# Designing a minibinder for Pourcelvirus integrase

The target is an integrase from Pourcelvirus, possibly a single domain of it.

Target sequence: MNKWRVFPLRIGGKWAICTDNGEGYIFLKDGDKYVRFVSKSAAQARVDEENSYMALEQKHLGDADKKTGIYSPVASKDQVLEFLQNACRAYGAYEVTKMLCEVTKASSEEFLTHGNTGAIIHADAKILHTAVLHMAISHPLRAMDLKGLT

The site combines strand residues F7, P8 and A16 with neighbouring loops, which carry hydrophobic L9 and I11, aromatic Y25, F27 and Y34, and basic R10, K14, K33 and R36. A 67-residue minibinder meets it mainly through helices 2 and 3.

Starting binder: SMSYEEAIAELLAAASGYSASIREMMVEEFRYIYEMLGGPLTRLSFENTKDFVMESVLEEAAEEAAN

Predicted structure:
Amino acid sequence: MNKWRVFPLRIGGKWAICTDNGEGYIFLKDGDKYVRFVSKSAAQARVDEENSYMALEQKHLGDADKKTGIYSPVASKDQVLEFLQNACRAYGAYEVTKMLCEVTKASSEEFLTHGNTGAIIHADAKILHTAVLHMAISHPLRAMDLKGLT
Amino acid sequence: SMSYEEAIAELLAAASGYSASIREMMVEEFRYIYEMLGGPLTRLSFENTKDFVMESVLEEAAEEAAN
């Protein structure tokens, strides 16, 4: 699939996002609705985000060919959001963030030799760890759990 | 592949429940996109462009009505 690009619409003077998937042109959707932006810069920022995700996903898939299933496109973003929503209902955002921090740290160790992918995962793990500490100190009841974080 | 004339006929059939003004806006936007992207129309490319055009025109019309 080719990179996403900004597409100027005639109607409303707005900006859409499209790509050519080899079988035809497709337009970017958020869920069931096509995205349209009032400004070109907003559309370009979204294009850059989607292209960056696509590049990271392709690199991750290539690395996963040698390992079973650690990063896989088998779940859509919508399915992942549903799982996170259910997890947050069951455990709360603080606990889910702690779990994400642990998963990200484990992934960073697994991909230490994978260049930019490993470095990105390591940086994300540091940011998540800091977020967990901030969440823990922001409420007195959570401060009782801080002893479990090293 | 589809001819442009076949595509417009199918677009107009899909839009038959809307006003003449809305149908005209859909045809104009479809033609614009067709000319900008080029290439032959496949069934898939037509369906994608039709859905996108119809949604875009209807949303823009609703925004104008709300102002």

Every structure here is a computed model, and every binding outcome is a prediction, not a measurement. Each step makes replacements in the binder and is compared with the current lead, the best design up to that point.

## The aromatic patch and the basic loops

Step 1 makes P40K and N48D. Loop residue P40 has no steady target contact, while N48 in helix 3 hydrogen-bonds to the backbone of target Y25. With these replacements, predicted binding improves, and the variant becomes the current lead. K40 also lacks a steady contact, but D48 packs against target I26 and Y34 and hydrogen-bonds to Y34 and the F27 backbone. This network probably helps, though neither replacement is tested alone.

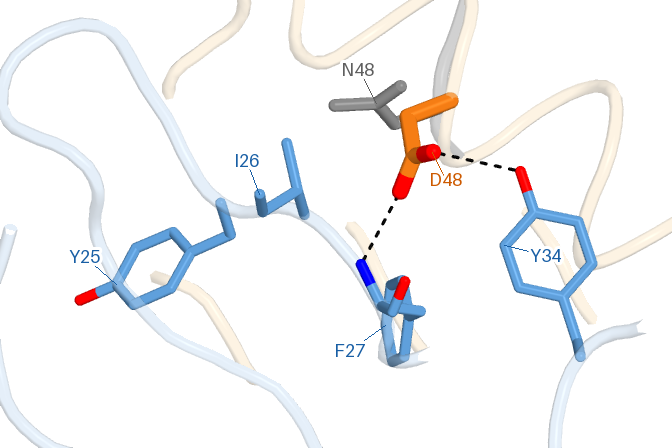
N48D near target Y25, I26, F27 and Y34, with the old binder laid onto the new pose, the old side chain gray, the new one orange and target residues blue. Here and below, any dashes link polar atoms that lie close in one sampled model; the text follows the consensus of the predictions, so the two can differ.

Step 2 tries L37V and D48K. L37 in helix 2 rests on target F7, Y25 and F27, and D48 holds its new network. Edited this way, the binder is expected to bind less strongly. V37 keeps only Y25, and K48 merely grazes Y25 and Y34. A long cation seems a poor substitute for a short hydrogen-bond acceptor.

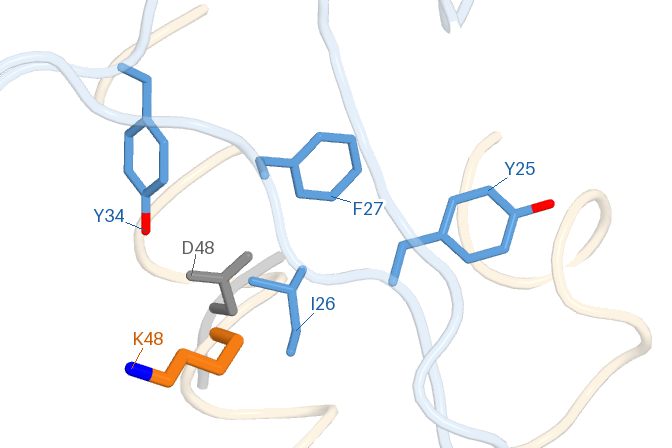
D48K beside target Y25, I26, F27 and Y34.

Step 3 pairs E29A with D51Y. E29 in helix 2 packs against target R10 and I11, hydrogen-bonds to their backbone and forms a salt bridge with R10. D51 in helix 3 lies against target Y34. In simulations of the complex, the variant is predicted to bind less favorably than the current lead. Y51 still meets Y34, but A29 retains only its I11 packing, so the missing carboxylate is a likely cost.

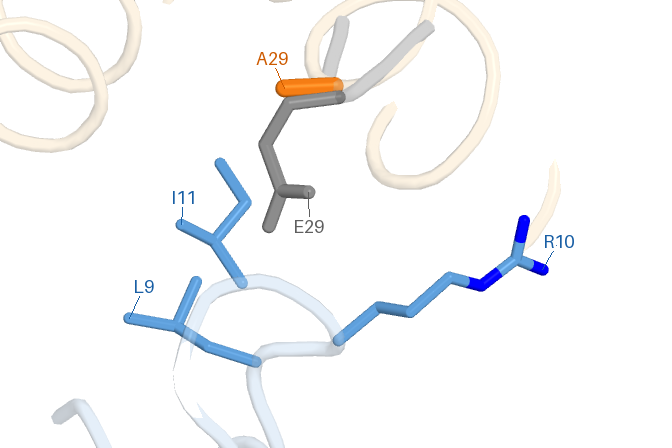
E29A with target L9, R10 and I11.

Step 4 makes D51I and E59S. D51 touches target Y34, and E59 in helix 3 forms salt bridges with target K33 and R36. The computed outcome is negative for binding. I51 keeps the Y34 contact, while S59 has no steady partner. Losing the charge pairing probably matters.

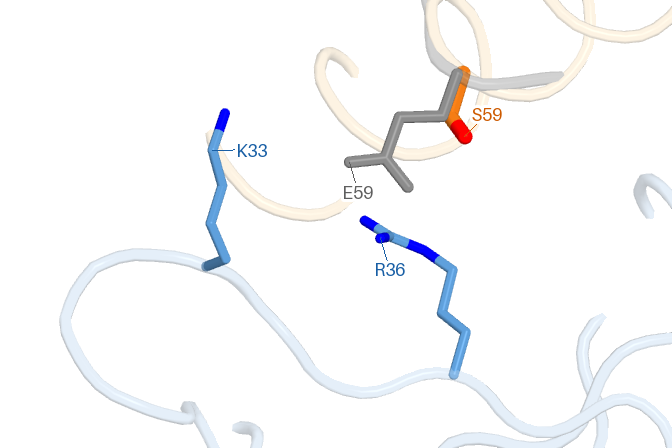
E59S near target K33 and R36.

Step 5 introduces E29R and Y32K. E29 grips target R10 and I11. Y32, also in helix 2, lies along target F7 through R10 and hydrogen-bonds to the P8 backbone. Within the binder, these changes sharply decrease predicted affinity. The model finds no reliable pose, so new contacts cannot be read. Placing positive charges near R10 while removing an aromatic ring plausibly disrupts docking.

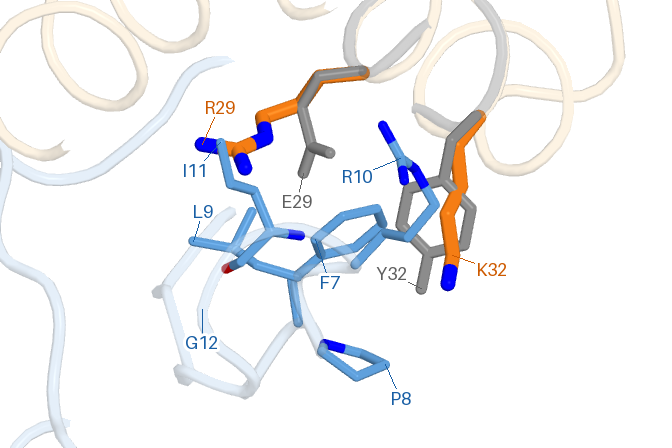
Y32K and E29R by target F7 through G12, with the variant laid onto the earlier design's pose.

Step 6 tries D48Y and V57A. D48 links target I26, F27 and Y34, and V57 in helix 3 packs against target I11. With this pair, modelled binding weakens. Y48 loses the hydrogen bonds and only brushes the patch, while A57 hardly reaches I11. Either loss could be responsible.

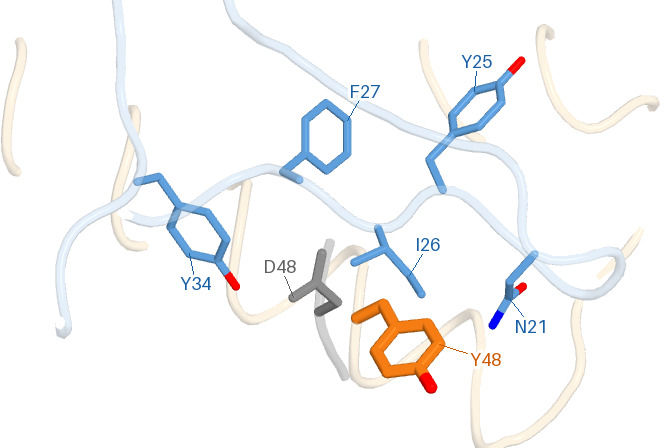
D48Y among target N21, Y25, I26, F27 and Y34.

Step 7 combines L37G and L44H. L37 contacts target F7, Y25 and F27, whereas L44 in helix 3 only skims target N21 and E23. So edited, the binder is predicted to bind more strongly, and it becomes the current lead, retaining K40 and D48. G37 makes little contact, but H44 packs against target I26. Binder M36 gains a hydrogen bond from its backbone to target Y25, and binder S45 gains one to the target E23 backbone. Glycine may let the end of helix 2 settle differently, although the two effects cannot be separated.

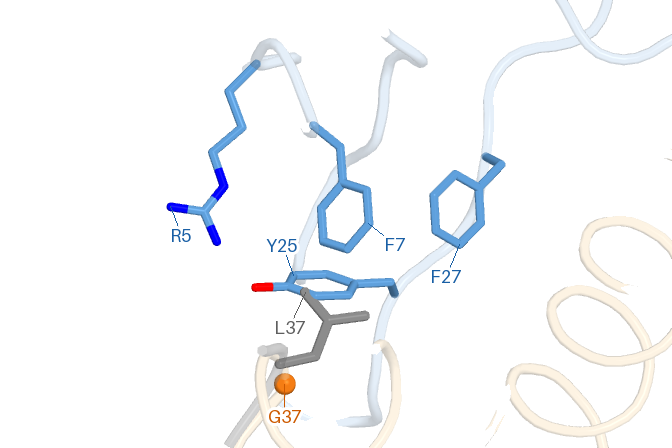
L37G near target R5, F7, Y25 and F27.

## Around target Y34 and R10

Step 8 makes M36V and E55W. M36 in helix 2 touches target F7 and Y25. E55 in helix 3 packs against target K33, Y34 and R36, hydrogen-bonds to the Y34 backbone and forms a salt bridge with R36. The simulated variant is predicted to bind far less favorably than the current lead. V36 preserves its contacts, but W55 offers only packing on Y34 and R36, and binder H44 and D48 lose target I26. Surface contact apparently cannot replace the glutamate's polar bonds.

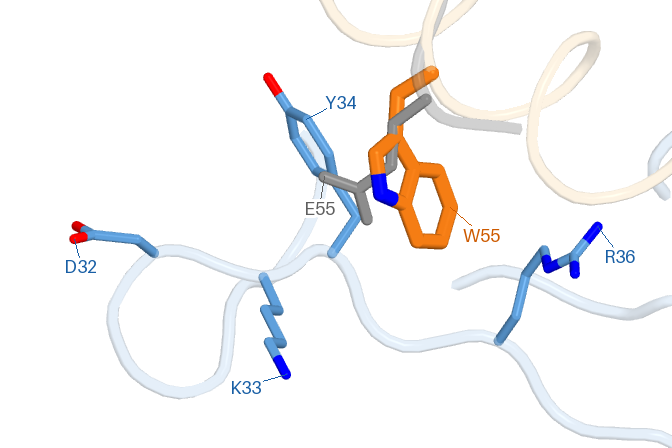
E55W beside target D32, K33, Y34 and R36.

Step 9 tries D48P and E55R, replacing residues that both hydrogen-bond to target Y34. The computed outcome is strongly negative for binding. P48 scarcely meets Y34. R55 still packs there and bonds to the target D32 backbone, but the R36 salt bridge is gone. Proline may distort helix 3, and arginine probably suits this basic patch poorly.

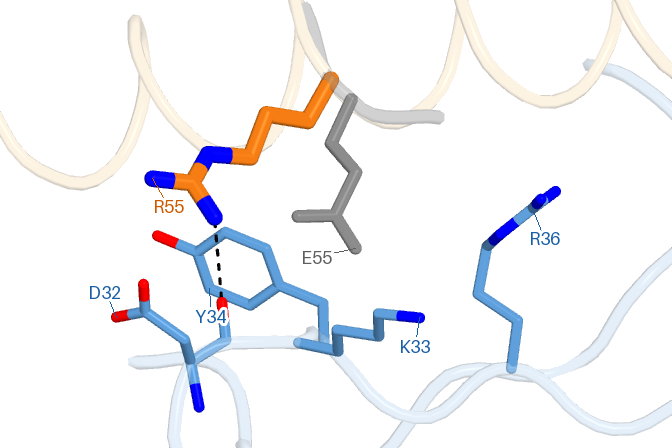
E55R with target D32, K33, Y34 and R36.

Step 10 makes E28Q and E63Q. E28 in helix 2 forms a salt bridge with target R10, and E63 in helix 3 forms one with target K14. These changes leave predicted affinity about the same, so the current lead stays. Q28 makes only glancing contact with R10, while Q63 hydrogen-bonds to K14. These outlying charge pairs seem to contribute little.

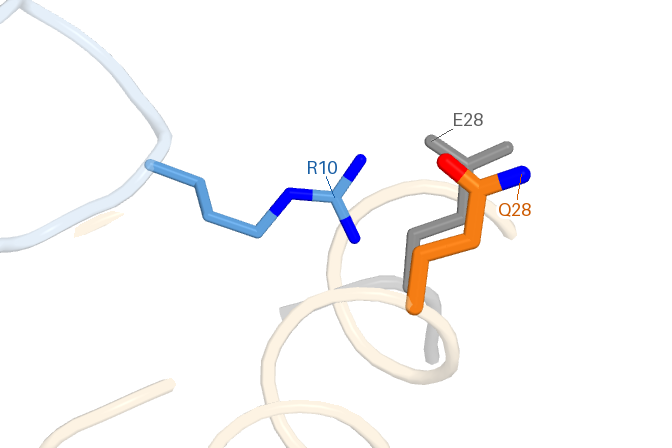
E28Q next to target R10.

Step 11 joins E28D with S45V. E28 pairs with target R10, and S45 in helix 3 bonds to the target E23 backbone and touches G24. With both replacements, modelled binding holds steady, and neither is kept. D28 barely reaches R10. V45 packs against E23 and G24, and binder K40 and T42 make new E23 contacts, perhaps offsetting the lost hydrogen bond.

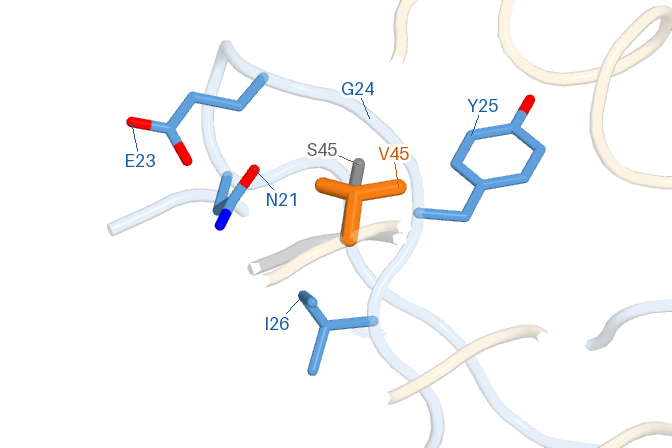
S45V near target N21, E23, G24, Y25 and I26.

Step 12 tries E29Y and S56V. E29 holds target R10 and I11, while S56 in helix 3 touches and hydrogen-bonds to target R36. With these edits, the binder is expected to bind much less strongly. Y29 shifts to target L9 and I11, bonding to the L9 backbone, and V56 packs against I11 and R36. Both E29 and E28 salt bridges to R10 disappear. The new packing seems insufficient to repay the lost polar contacts.

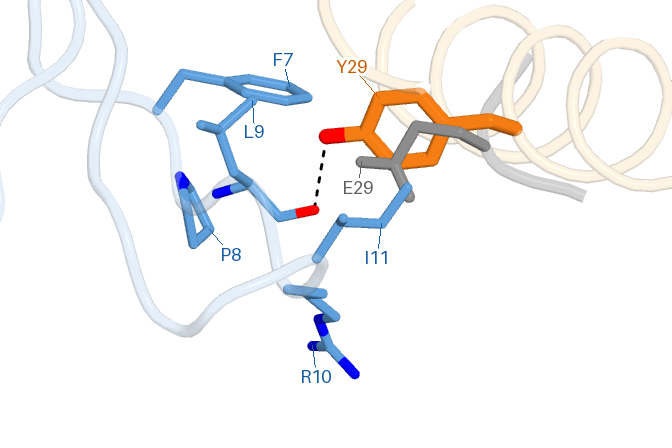
E29Y alongside target F7 through I11.

Step 13 makes D48E and S56E. D48 bonds to target F27 and Y34, and S56 to target R36. In simulations, this variant is predicted to bind less favorably than the current lead. E48 only grazes target Y25 and Y34, and E56 packs against L9 and R36 without the hydrogen bond. Since glutamate keeps the charge yet loses the network, position 48 likely depends on length too.

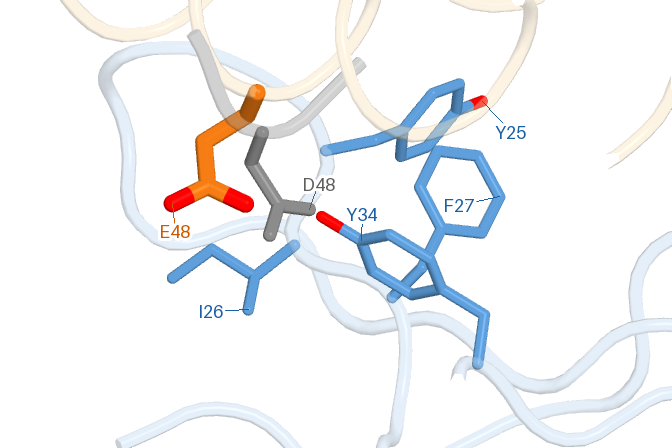
D48E by target Y25, I26, F27 and Y34.

## The target E23 loop and binder helix 3

Step 14 pairs E28D with T42K. E28 forms its salt bridge with target R10, and loop residue T42 rests on target E23. The computed outcome is flat for binding, leaving the current lead in place. D28 again has little contact. K42 packs against E23 and adds a backbone-to-backbone hydrogen bond, which needs no particular side chain. Both positions appear tolerant.

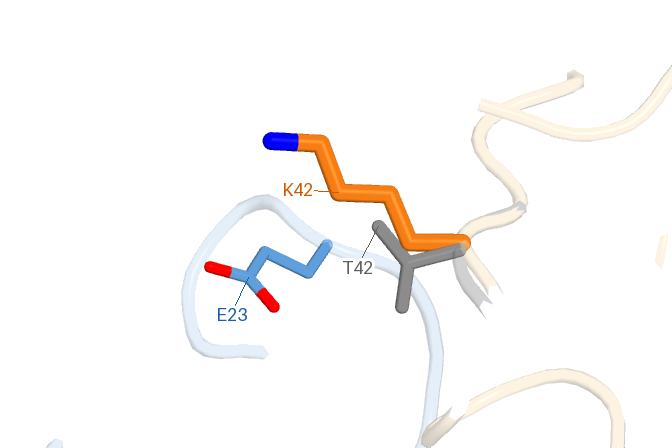
T42K beside target E23.

Step 15 makes H44L and E59D. H44 touches target I26, and E59 pairs with target K33 and R36. These changes do not appreciably alter predicted affinity and are not carried forward. L44 also packs against I26, and D59 keeps the salt bridges. Histidine therefore seems inessential, which points toward G37 as the more useful part of step 7.

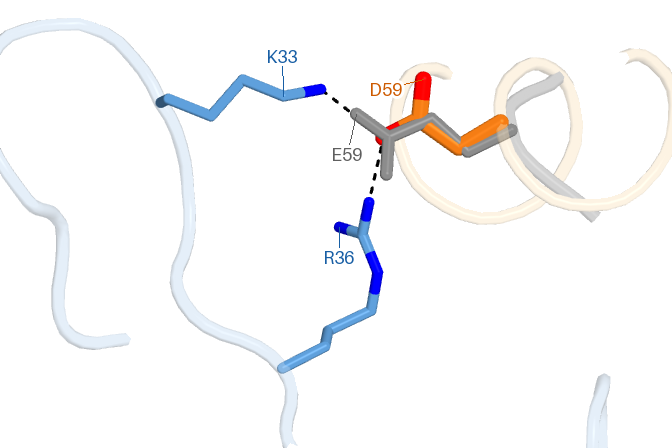
E59D with target K33 and R36.

Step 16 tries K40G and T49I. K40 lightly touches target G22, E23 and G24, while T49 in helix 3 skims target Y25 and F27. With this pair, predicted binding weakens greatly. G40 and I49 make similarly faint contacts, so the contacts do not explain the drop.

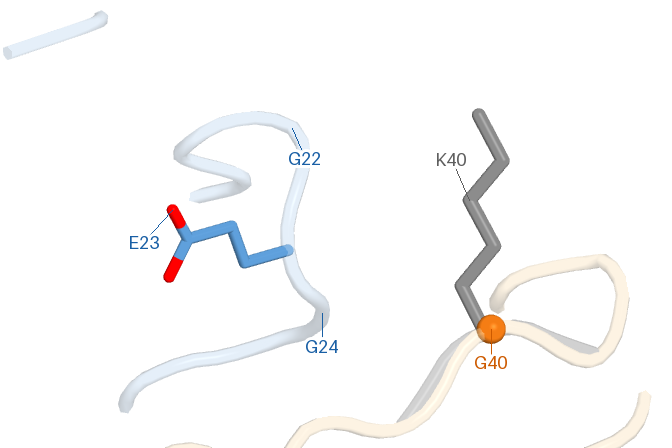
K40G near target G22, E23 and G24.

Step 17 combines S45K and E55D. S45 contacts target E23 and G24, and E55 spans target K33, Y34 and R36. Edited so, the binder is predicted to bind far less strongly. K45 packs against E23 and G24 without the hydrogen bond, D55 retains only Y34 packing, and binder H44 and D48 lose target I26. Aspartate is probably too short at 55, though the lysine may share the blame.

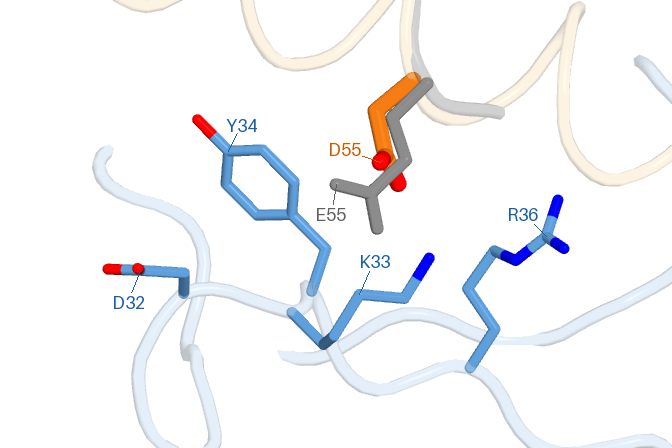
E55D among target D32, K33, Y34 and R36.

## The final design and the target's preferences

The best design comes from step 7 and carries L37G, P40K, L44H and N48D. Its predicted binding is far better than the starting binder's, and its interface is modelled with confidence.

Final binder: SMSYEEAIAELLAAASGYSASIREMMVEEFRYIYEMGGGKLTRHSFEDTKDFVMESVLEEAAEEAAN

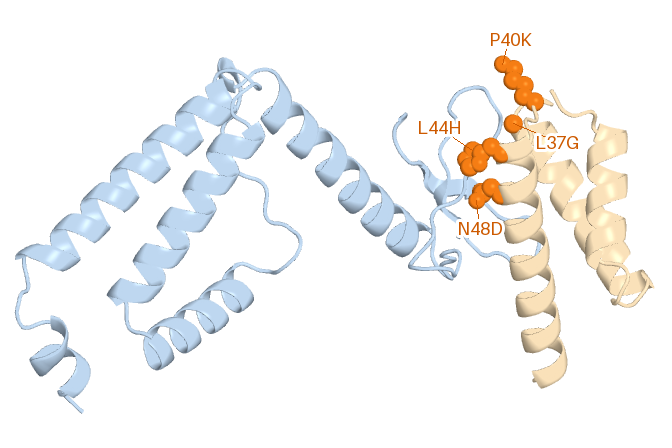
The whole final complex, with the target pale blue, the binder pale orange and side chains that differ from the start shown as orange spheres.

Because the replacements come in pairs, preferences at single positions remain inferences. The predictions favor precisely placed carboxylates on the binder: E29 at target R10 and I11, D48 at target F27 and Y34, and E55 at target Y34 and R36. Length appears to matter at 48 and 55, whereas either acid serves at 59.

Hydrophobic support comes from binder Y32, I33 and M36 against target F7, V57 against I11, and the untested F52 against L9, A16, F27 and Y34. The models also favor glycine at 37, lysine at 40 alongside threonine at 49, and serine at 56. Binder positions 28, 42, 44 and 63 tolerate the changes tried, and 45 accepts valine.

The predictions argue against putting basic or bulky aromatic side chains at 29, 48 or 55, introducing proline at 48, or removing the acid at 59.